A phenylalanine, its aromatic ring exposed beside a lysine, marks a helical face of the flagellar protein FliJ. That face is our target, and the binder is a 78-residue miniprotein with two helices joined by a loop. Every complex here is a computed model, and every binding outcome is predicted from it rather than measured.

Target sequence: MASRSQLETLIDLAQRETDDAAKRLGAALKAVDDSQQKLDMLANYREDYAQRFQATMADGMTPMAYRNFQAFMGKLDSAILGQQEVVNFARVRSDQEKTAWQAAERKRMSYTTLDTRAQEHALKLENKRDQKAMDEHAARQAYYKR

Starting binder: SSEDEELLEILEAELEELRIQFEDALDDLFAASAGLAAALGDPKGLPEAEAVYVEAARVVKRIFGELFTTWDKIEALK

Co-folded model of the target and the binder:
Amino acid sequence: MASRSQLETLIDLAQRETDDAAKRLGAALKAVDDSQQKLDMLANYREDYAQRFQATMADGMTPMAYRNFQAFMGKLDSAILGQQEVVNFARVRSDQEKTAWQAAERKRMSYTTLDTRAQEHALKLENKRDQKAMDEHAARQAYYKR
Amino acid sequence: SSEDEELLEILEAELEELRIQFEDALDDLFAASAGLAAALGDPKGLPEAEAVYVEAARVVKRIFGELFTTWDKIEALK
Repeated sequence: MASRSQLETLIDLAQRETDDAAKRLGAALKAVDDSQQKLDMLANYREDYAQRFQATMADGMTPMAYRNFQAFMGKLDSAILGQQEVVNFARVRSDQEKTAWQAAERKRMSYTTLDTRAQEHALKLENKRDQKAMDEHAARQAYYKR
Repeated sequence: SSEDEELLEILEAELEELRIQFEDALDDLFAASAGLAAALGDPKGLPEAEAVYVEAARVVKRIFGELFTTWDKIEALK
């Protein structure tokens, strides 16, 4: 069984690993949120442009205006597809960092559990020694008071 | 009026230019998105890829706003 000093060192190292993993996970979650917000922005732009074009079309549309609309929407749809891939990769990355954080936390908890058990065992031994010493002291006191 | 017709011609040219600029900005954003996606597993390259992506998105937002502002001016003259 590892000594109390060895367990304290392992707990400190595991805490640093857990803290580092938590920082990476936090950054990854922010990246998911940021990338999703930009996807939403592009989707809103697509909707806004389509609505404006539809209103303009009510007054009549030239073939040039229709071709320009199609080209614009195509470029915007391509940008939306690209942004979806950014969101997808950010989510995969955040899942990886979550798994890494969970592994680091499980390791930290296992060392903490071992330390708690070692402390409990040491306390039980100390209590037995103290009780034995008190019993011996009381016996000596009774002997010499005669 | 002749002044309104001249202004409308200028604004329609501006709108066409803004549409082209917006399409180019979307191409830049697409490229920046691909670059950012490639960098997500690379901590050292990620800040630079993120900066390029943020700037590309800012440009798209700016030009889209200008496009609608110019469009509004044109509709006000018709």

Each candidate makes substitutions in the best binder so far, the incumbent, and they carry forward only if it takes the incumbent's place.

## Candidate 1: A57Q

Is there room on the binder's second helix for A57Q?

Prediction: A large loss. The alanine rests against target K38, whereas with glutamine the binder cannot be placed reliably. The longer side chain may crowd a close approach between helices.

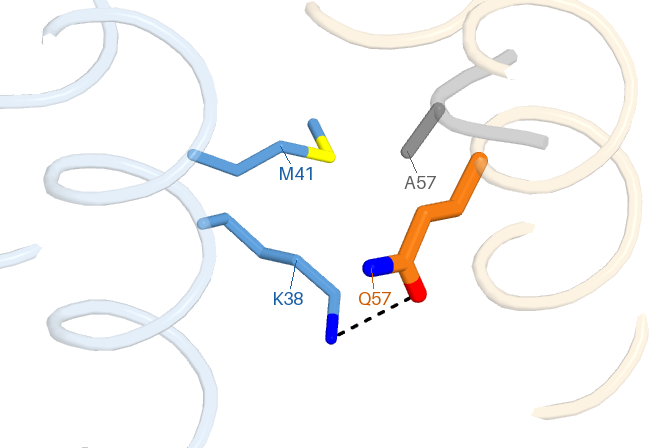
A57Q, with the old side chain in gray, the new one in orange, and target K38 and M41 in blue. Here and below, any dashes link polar atoms that lie close in one sampled model; the text goes by what most predictions agree on, which may be fewer bonds.

## Candidate 2: E23D and W71D

What happens when E23D and W71D put an aspartate on each helix?

Prediction: The pair brings a large loss. Binder E23 lies against target F72 and K75, and binder W71 against target Y49 and R52. The candidate has no dependable binding mode, and this comparison cannot divide the blame.

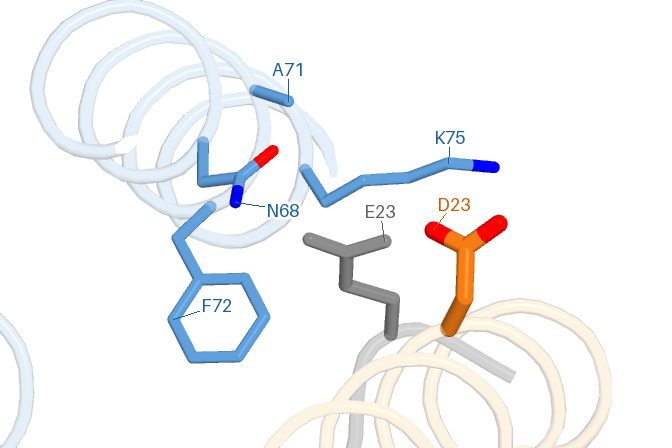
E23D beside target F72 and K75.

## Candidate 3: R19L

How does R19L, trading charge for a compact hydrophobic group, fare?

Prediction: It suffers a large loss. Arginine reaches target N68 and F72; with leucine, the binder's position becomes uncertain. Arginine's length, or its cation's attraction to an aromatic ring, may matter here.

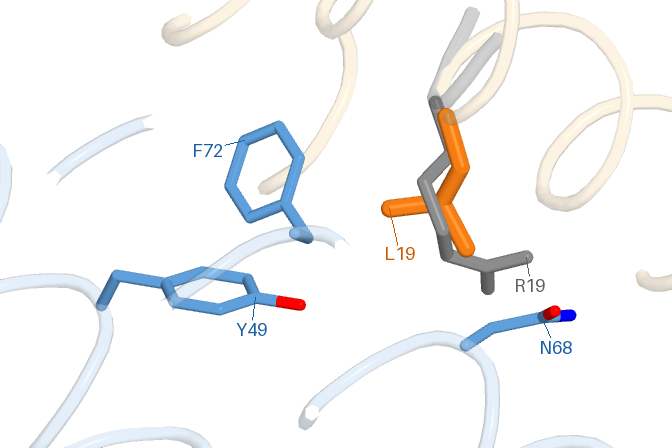
R19L with target Y49, N68 and F72.

## Candidate 4: L36K

And what of adding a charge, with L36K?

Prediction: A loss. Leucine meets target V86, while the lysine variant gives no trustworthy complex. A charged group is probably a poor neighbor for that nonpolar valine.

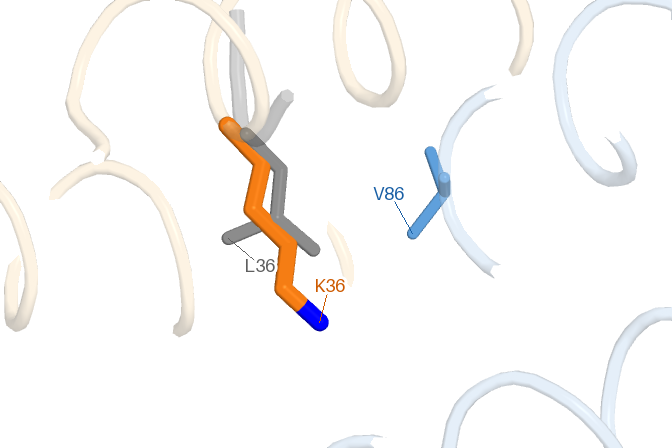
L36K near target V86, with the variant laid onto the earlier design's pose.

## Candidate 5: P43G

Does P43G, out in the loop, make a difference?

Prediction: A large gain, and we have a new incumbent. Proline makes no lasting target contact, and glycine only grazes target R93. Elsewhere, binder A37 picks up target E85 and V86, and binder W71 reaches target F53, while binder L26 leaves target A79. Glycine's freer backbone plausibly lets the helices settle better.

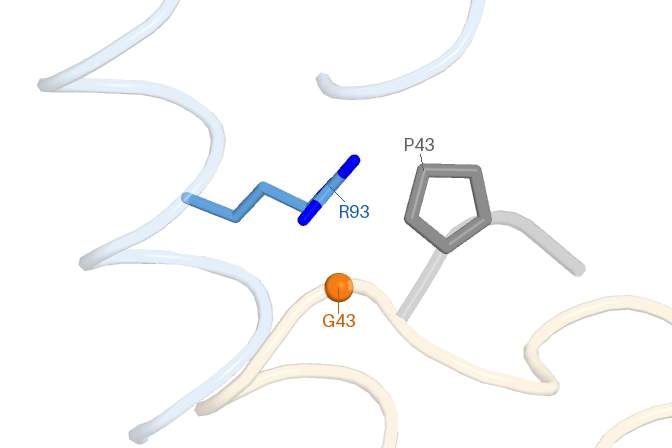
P43G near target R93, with the old binder laid onto the new pose.

## Candidate 6: E23D

What does E23D do by itself?

Prediction: Even alone, it causes a large loss. Glutamate touches target F72 and K75; aspartate forms a salt bridge with K75 but gives up F72. Binder R19 also loses target N68 and F72. Keeping the charge apparently cannot compensate for a shorter reach.

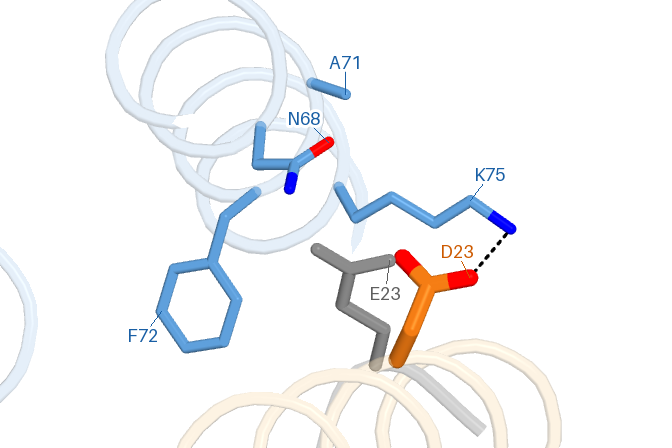
E23D among target N68, A71, F72 and K75.

## Candidate 7: L26Q and L36I

Suppose we exchange two leucines, through L26Q and L36I?

Prediction: A large loss follows. Binder L26 sits against target K75 and L76, and binder L36 against target V86, but the candidate finds no convincing fit. Burying a polar amide is a plausible cause, though isoleucine's different branching could contribute.

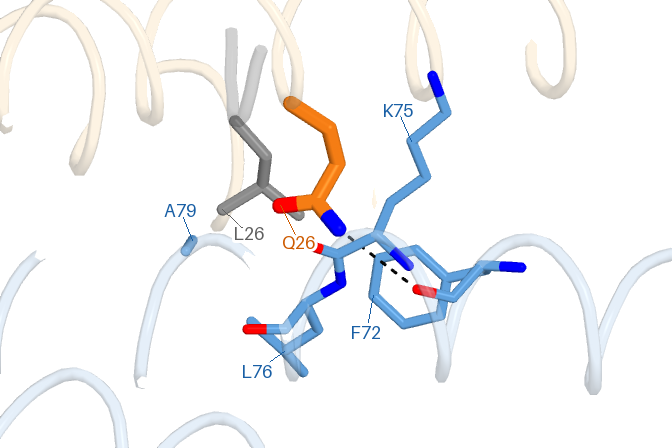
L26Q with target F72, K75, L76 and A79.

## Candidate 8: Y53L and K61I

Does the target prefer the aliphatic side chains of Y53L and K61I?

Prediction: No, the loss is large. The tyrosine contacts target K38 and hydrogen-bonds to target Q83, while the lysine merely brushes target Y45. With both replaced, the complex is uncertain. Tyrosine seems to have more to lose, but its effect is not isolated.

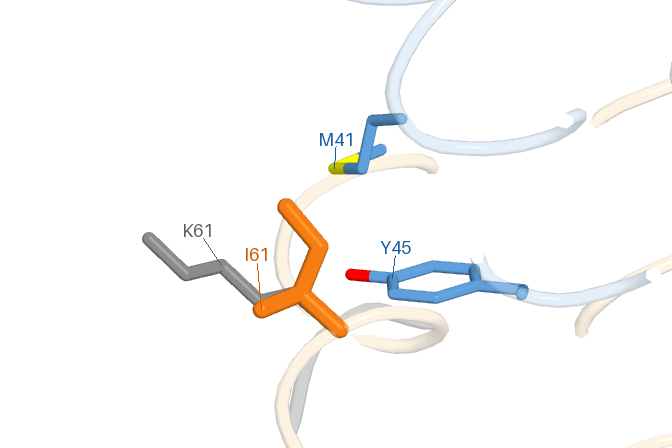
K61I near target M41 and Y45, with the variant laid onto the earlier design's pose.

## Candidate 9: F68H

What comes of a smaller, polar ring, F68H?

Prediction: Little change, so the incumbent stays. Phenylalanine leans on target D48, Y49 and R52; histidine instead hydrogen-bonds to D48. Other contacts come and go across the interface, and the exchanges may roughly cancel.

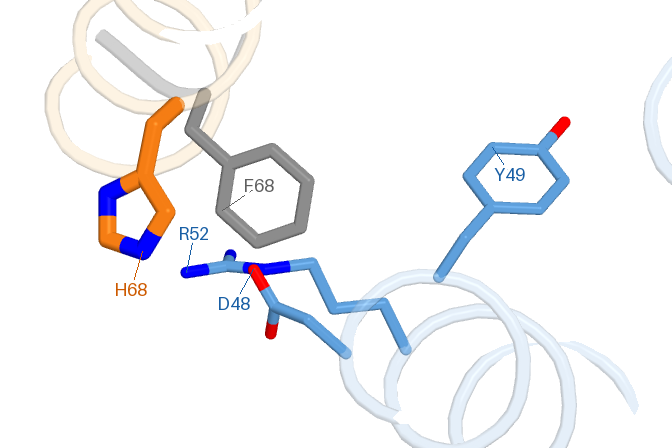
F68H beside target D48, Y49 and R52.

## Candidate 10: E23L

Would E23L, replacing an acid with a hydrocarbon, suit the first helix?

Prediction: The result is a large loss. Leucine touches target F72 and K75 just as glutamate does, so the contacts do not explain it. Taken with aspartate, it suggests that both length and charge matter.

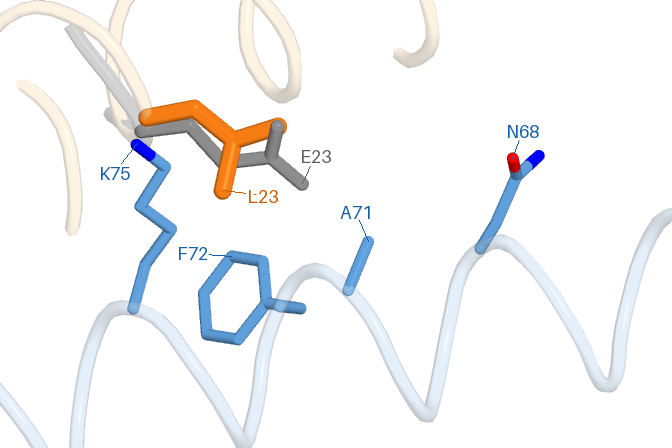
E23L next to target F72 and K75.

## Candidate 11: W71N

How does the second helix respond to W71N?

Prediction: With a large loss. Tryptophan spans target Y49, R52 and F53, and asparagine leaves the binder without a reliable placement. A small amide probably cannot replace a broad ring against these aromatic and cationic groups.

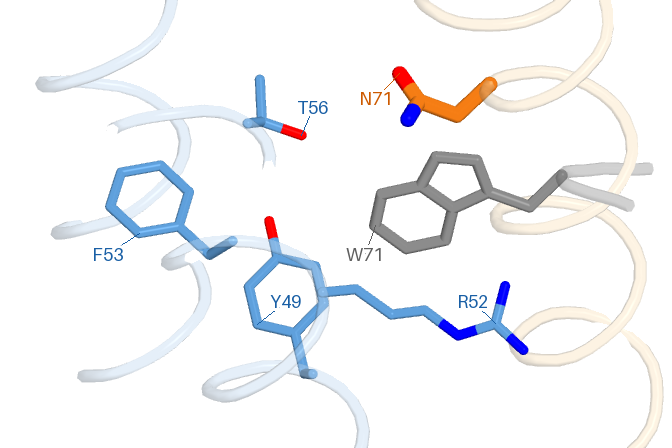
W71N with target Y49, R52, F53 and T56.

## Candidate 12: F30T and F64W

What if one phenylalanine shrinks and another grows, with F30T and F64W?

Prediction: A gain, and both carry forward. Threonine keeps target S78, drops G82 and hydrogen-bonds to the backbone of target A79. Tryptophan keeps target Y45 and D48 and adds Y49 and F72. Binder K61 gains target M41, while binder V60, L67 and W71 shed contacts. Either substitution, or both, could be responsible.

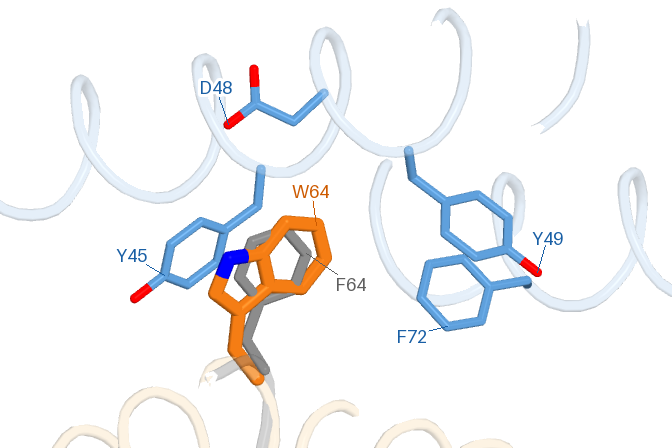
F64W among target Y45, D48, Y49 and F72.

## Candidate 13: W64H and D72E

Where do W64H and D72E take us?

Prediction: To about the same place, and neither is kept. Histidine retains target Y45 and Y49, hydrogen-bonding to the latter, but loses D48 and F72. Glutamate forfeits aspartate's salt bridge with target R52. New contacts from binder F22 and L67 may help compensate.

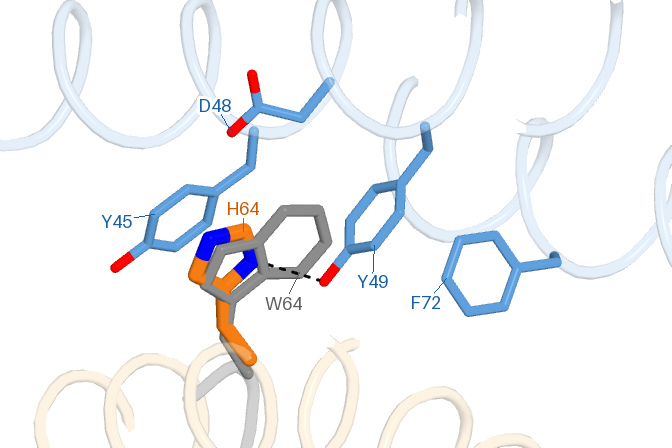
W64H with target Y45, D48, Y49 and F72.

## Candidate 14: L36Y

Is an aromatic ring welcome near the loop, as in L36Y?

Prediction: Yes, a gain makes this the incumbent. Tyrosine meets target V86 as leucine does. The additions lie elsewhere: binder Y53 reaches that valine, binder L46 contacts target R93, and the backbone of binder L40 hydrogen-bonds to that arginine. The ring may help by reseating this end of the binder.

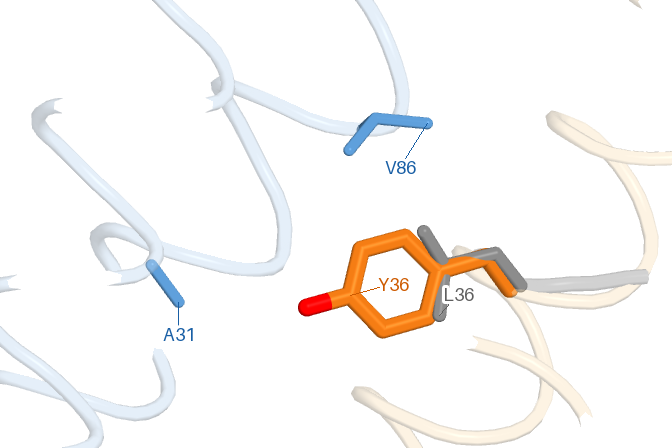
L36Y with target A31 and V86.

## Candidate 15: L26V and L67V

What is the effect of trimming two leucines, with L26V and L67V?

Prediction: Together they give a loss. Binder V26 keeps target K75 but misses L76, and position 67 loses its faint touch on target F72. Binder T30's hydrogen bond also disappears, as do contacts from binder R19 and S33. One or both valines may underfill the interface.

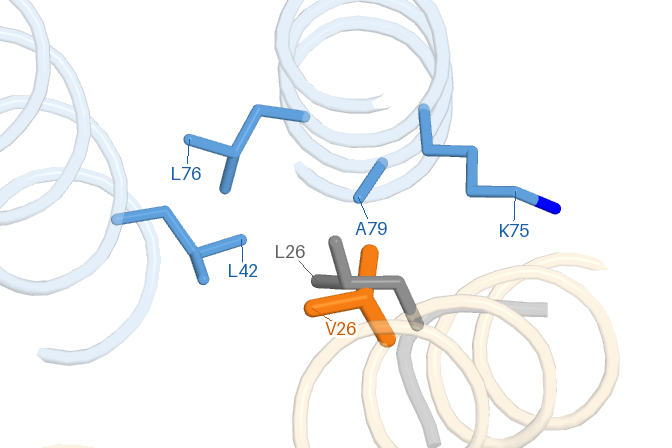
L26V near target L42, K75, L76 and A79.

## Candidate 16: L46Q

Does L46Q, just past the loop, shift the balance?

Prediction: Essentially no change, and leucine remains. Its contact with target R93 becomes a hydrogen bond from glutamine, seemingly an even trade.

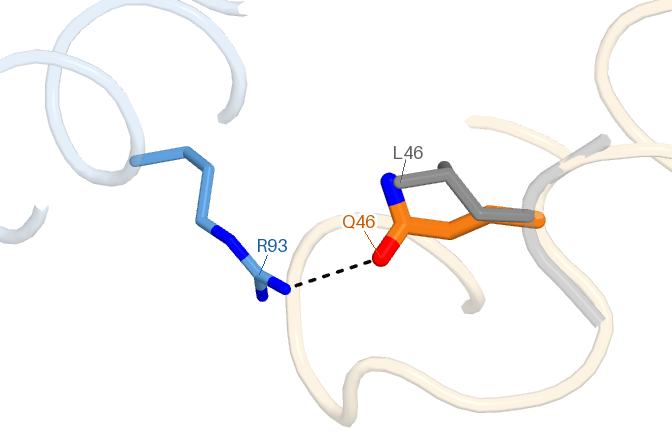
L46Q beside target R93.

## What FliJ wants

The best design carries F30T, L36Y, P43G and F64W. It shows a large predicted gain over the start, and its interface is modeled with confidence.

Final binder: SSEDEELLEILEAELEELRIQFEDALDDLTAASAGYAAALGDGKGLPEAEAVYVEAARVVKRIWGELFTTWDKIEALK

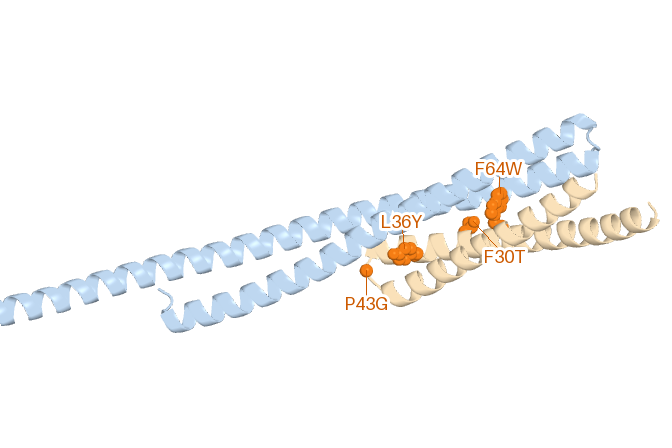
The final complex, with the target pale blue, the binder pale orange, and side chains that differ from the start as orange spheres.

Around target F72 and K75, the predictions favor long, charged side chains: arginine at binder position 19 and glutamate at 23, with binder D27 supplying a salt bridge. Leucine at 26, against target L76, and tyrosine at 53, bonded to target Q83, look worth keeping, though the evidence comes from paired substitutions.

Along target Y45, Y49 and R52, they favor rings, especially tryptophan at binder position 71. Tryptophan at 64 does well together with threonine at 30, and histidine appears tolerable at 68, or at 64 alongside D72E. Toward target V86 and R93, they favor tyrosine at binder position 36 and glycine at 43, while 46 accepts leucine or glutamine.

The models argue against glutamine in place of the binder's small A57, lysine at 36, leucine at 19, a shortened or hydrophobic residue at 23, and a small polar one at 71.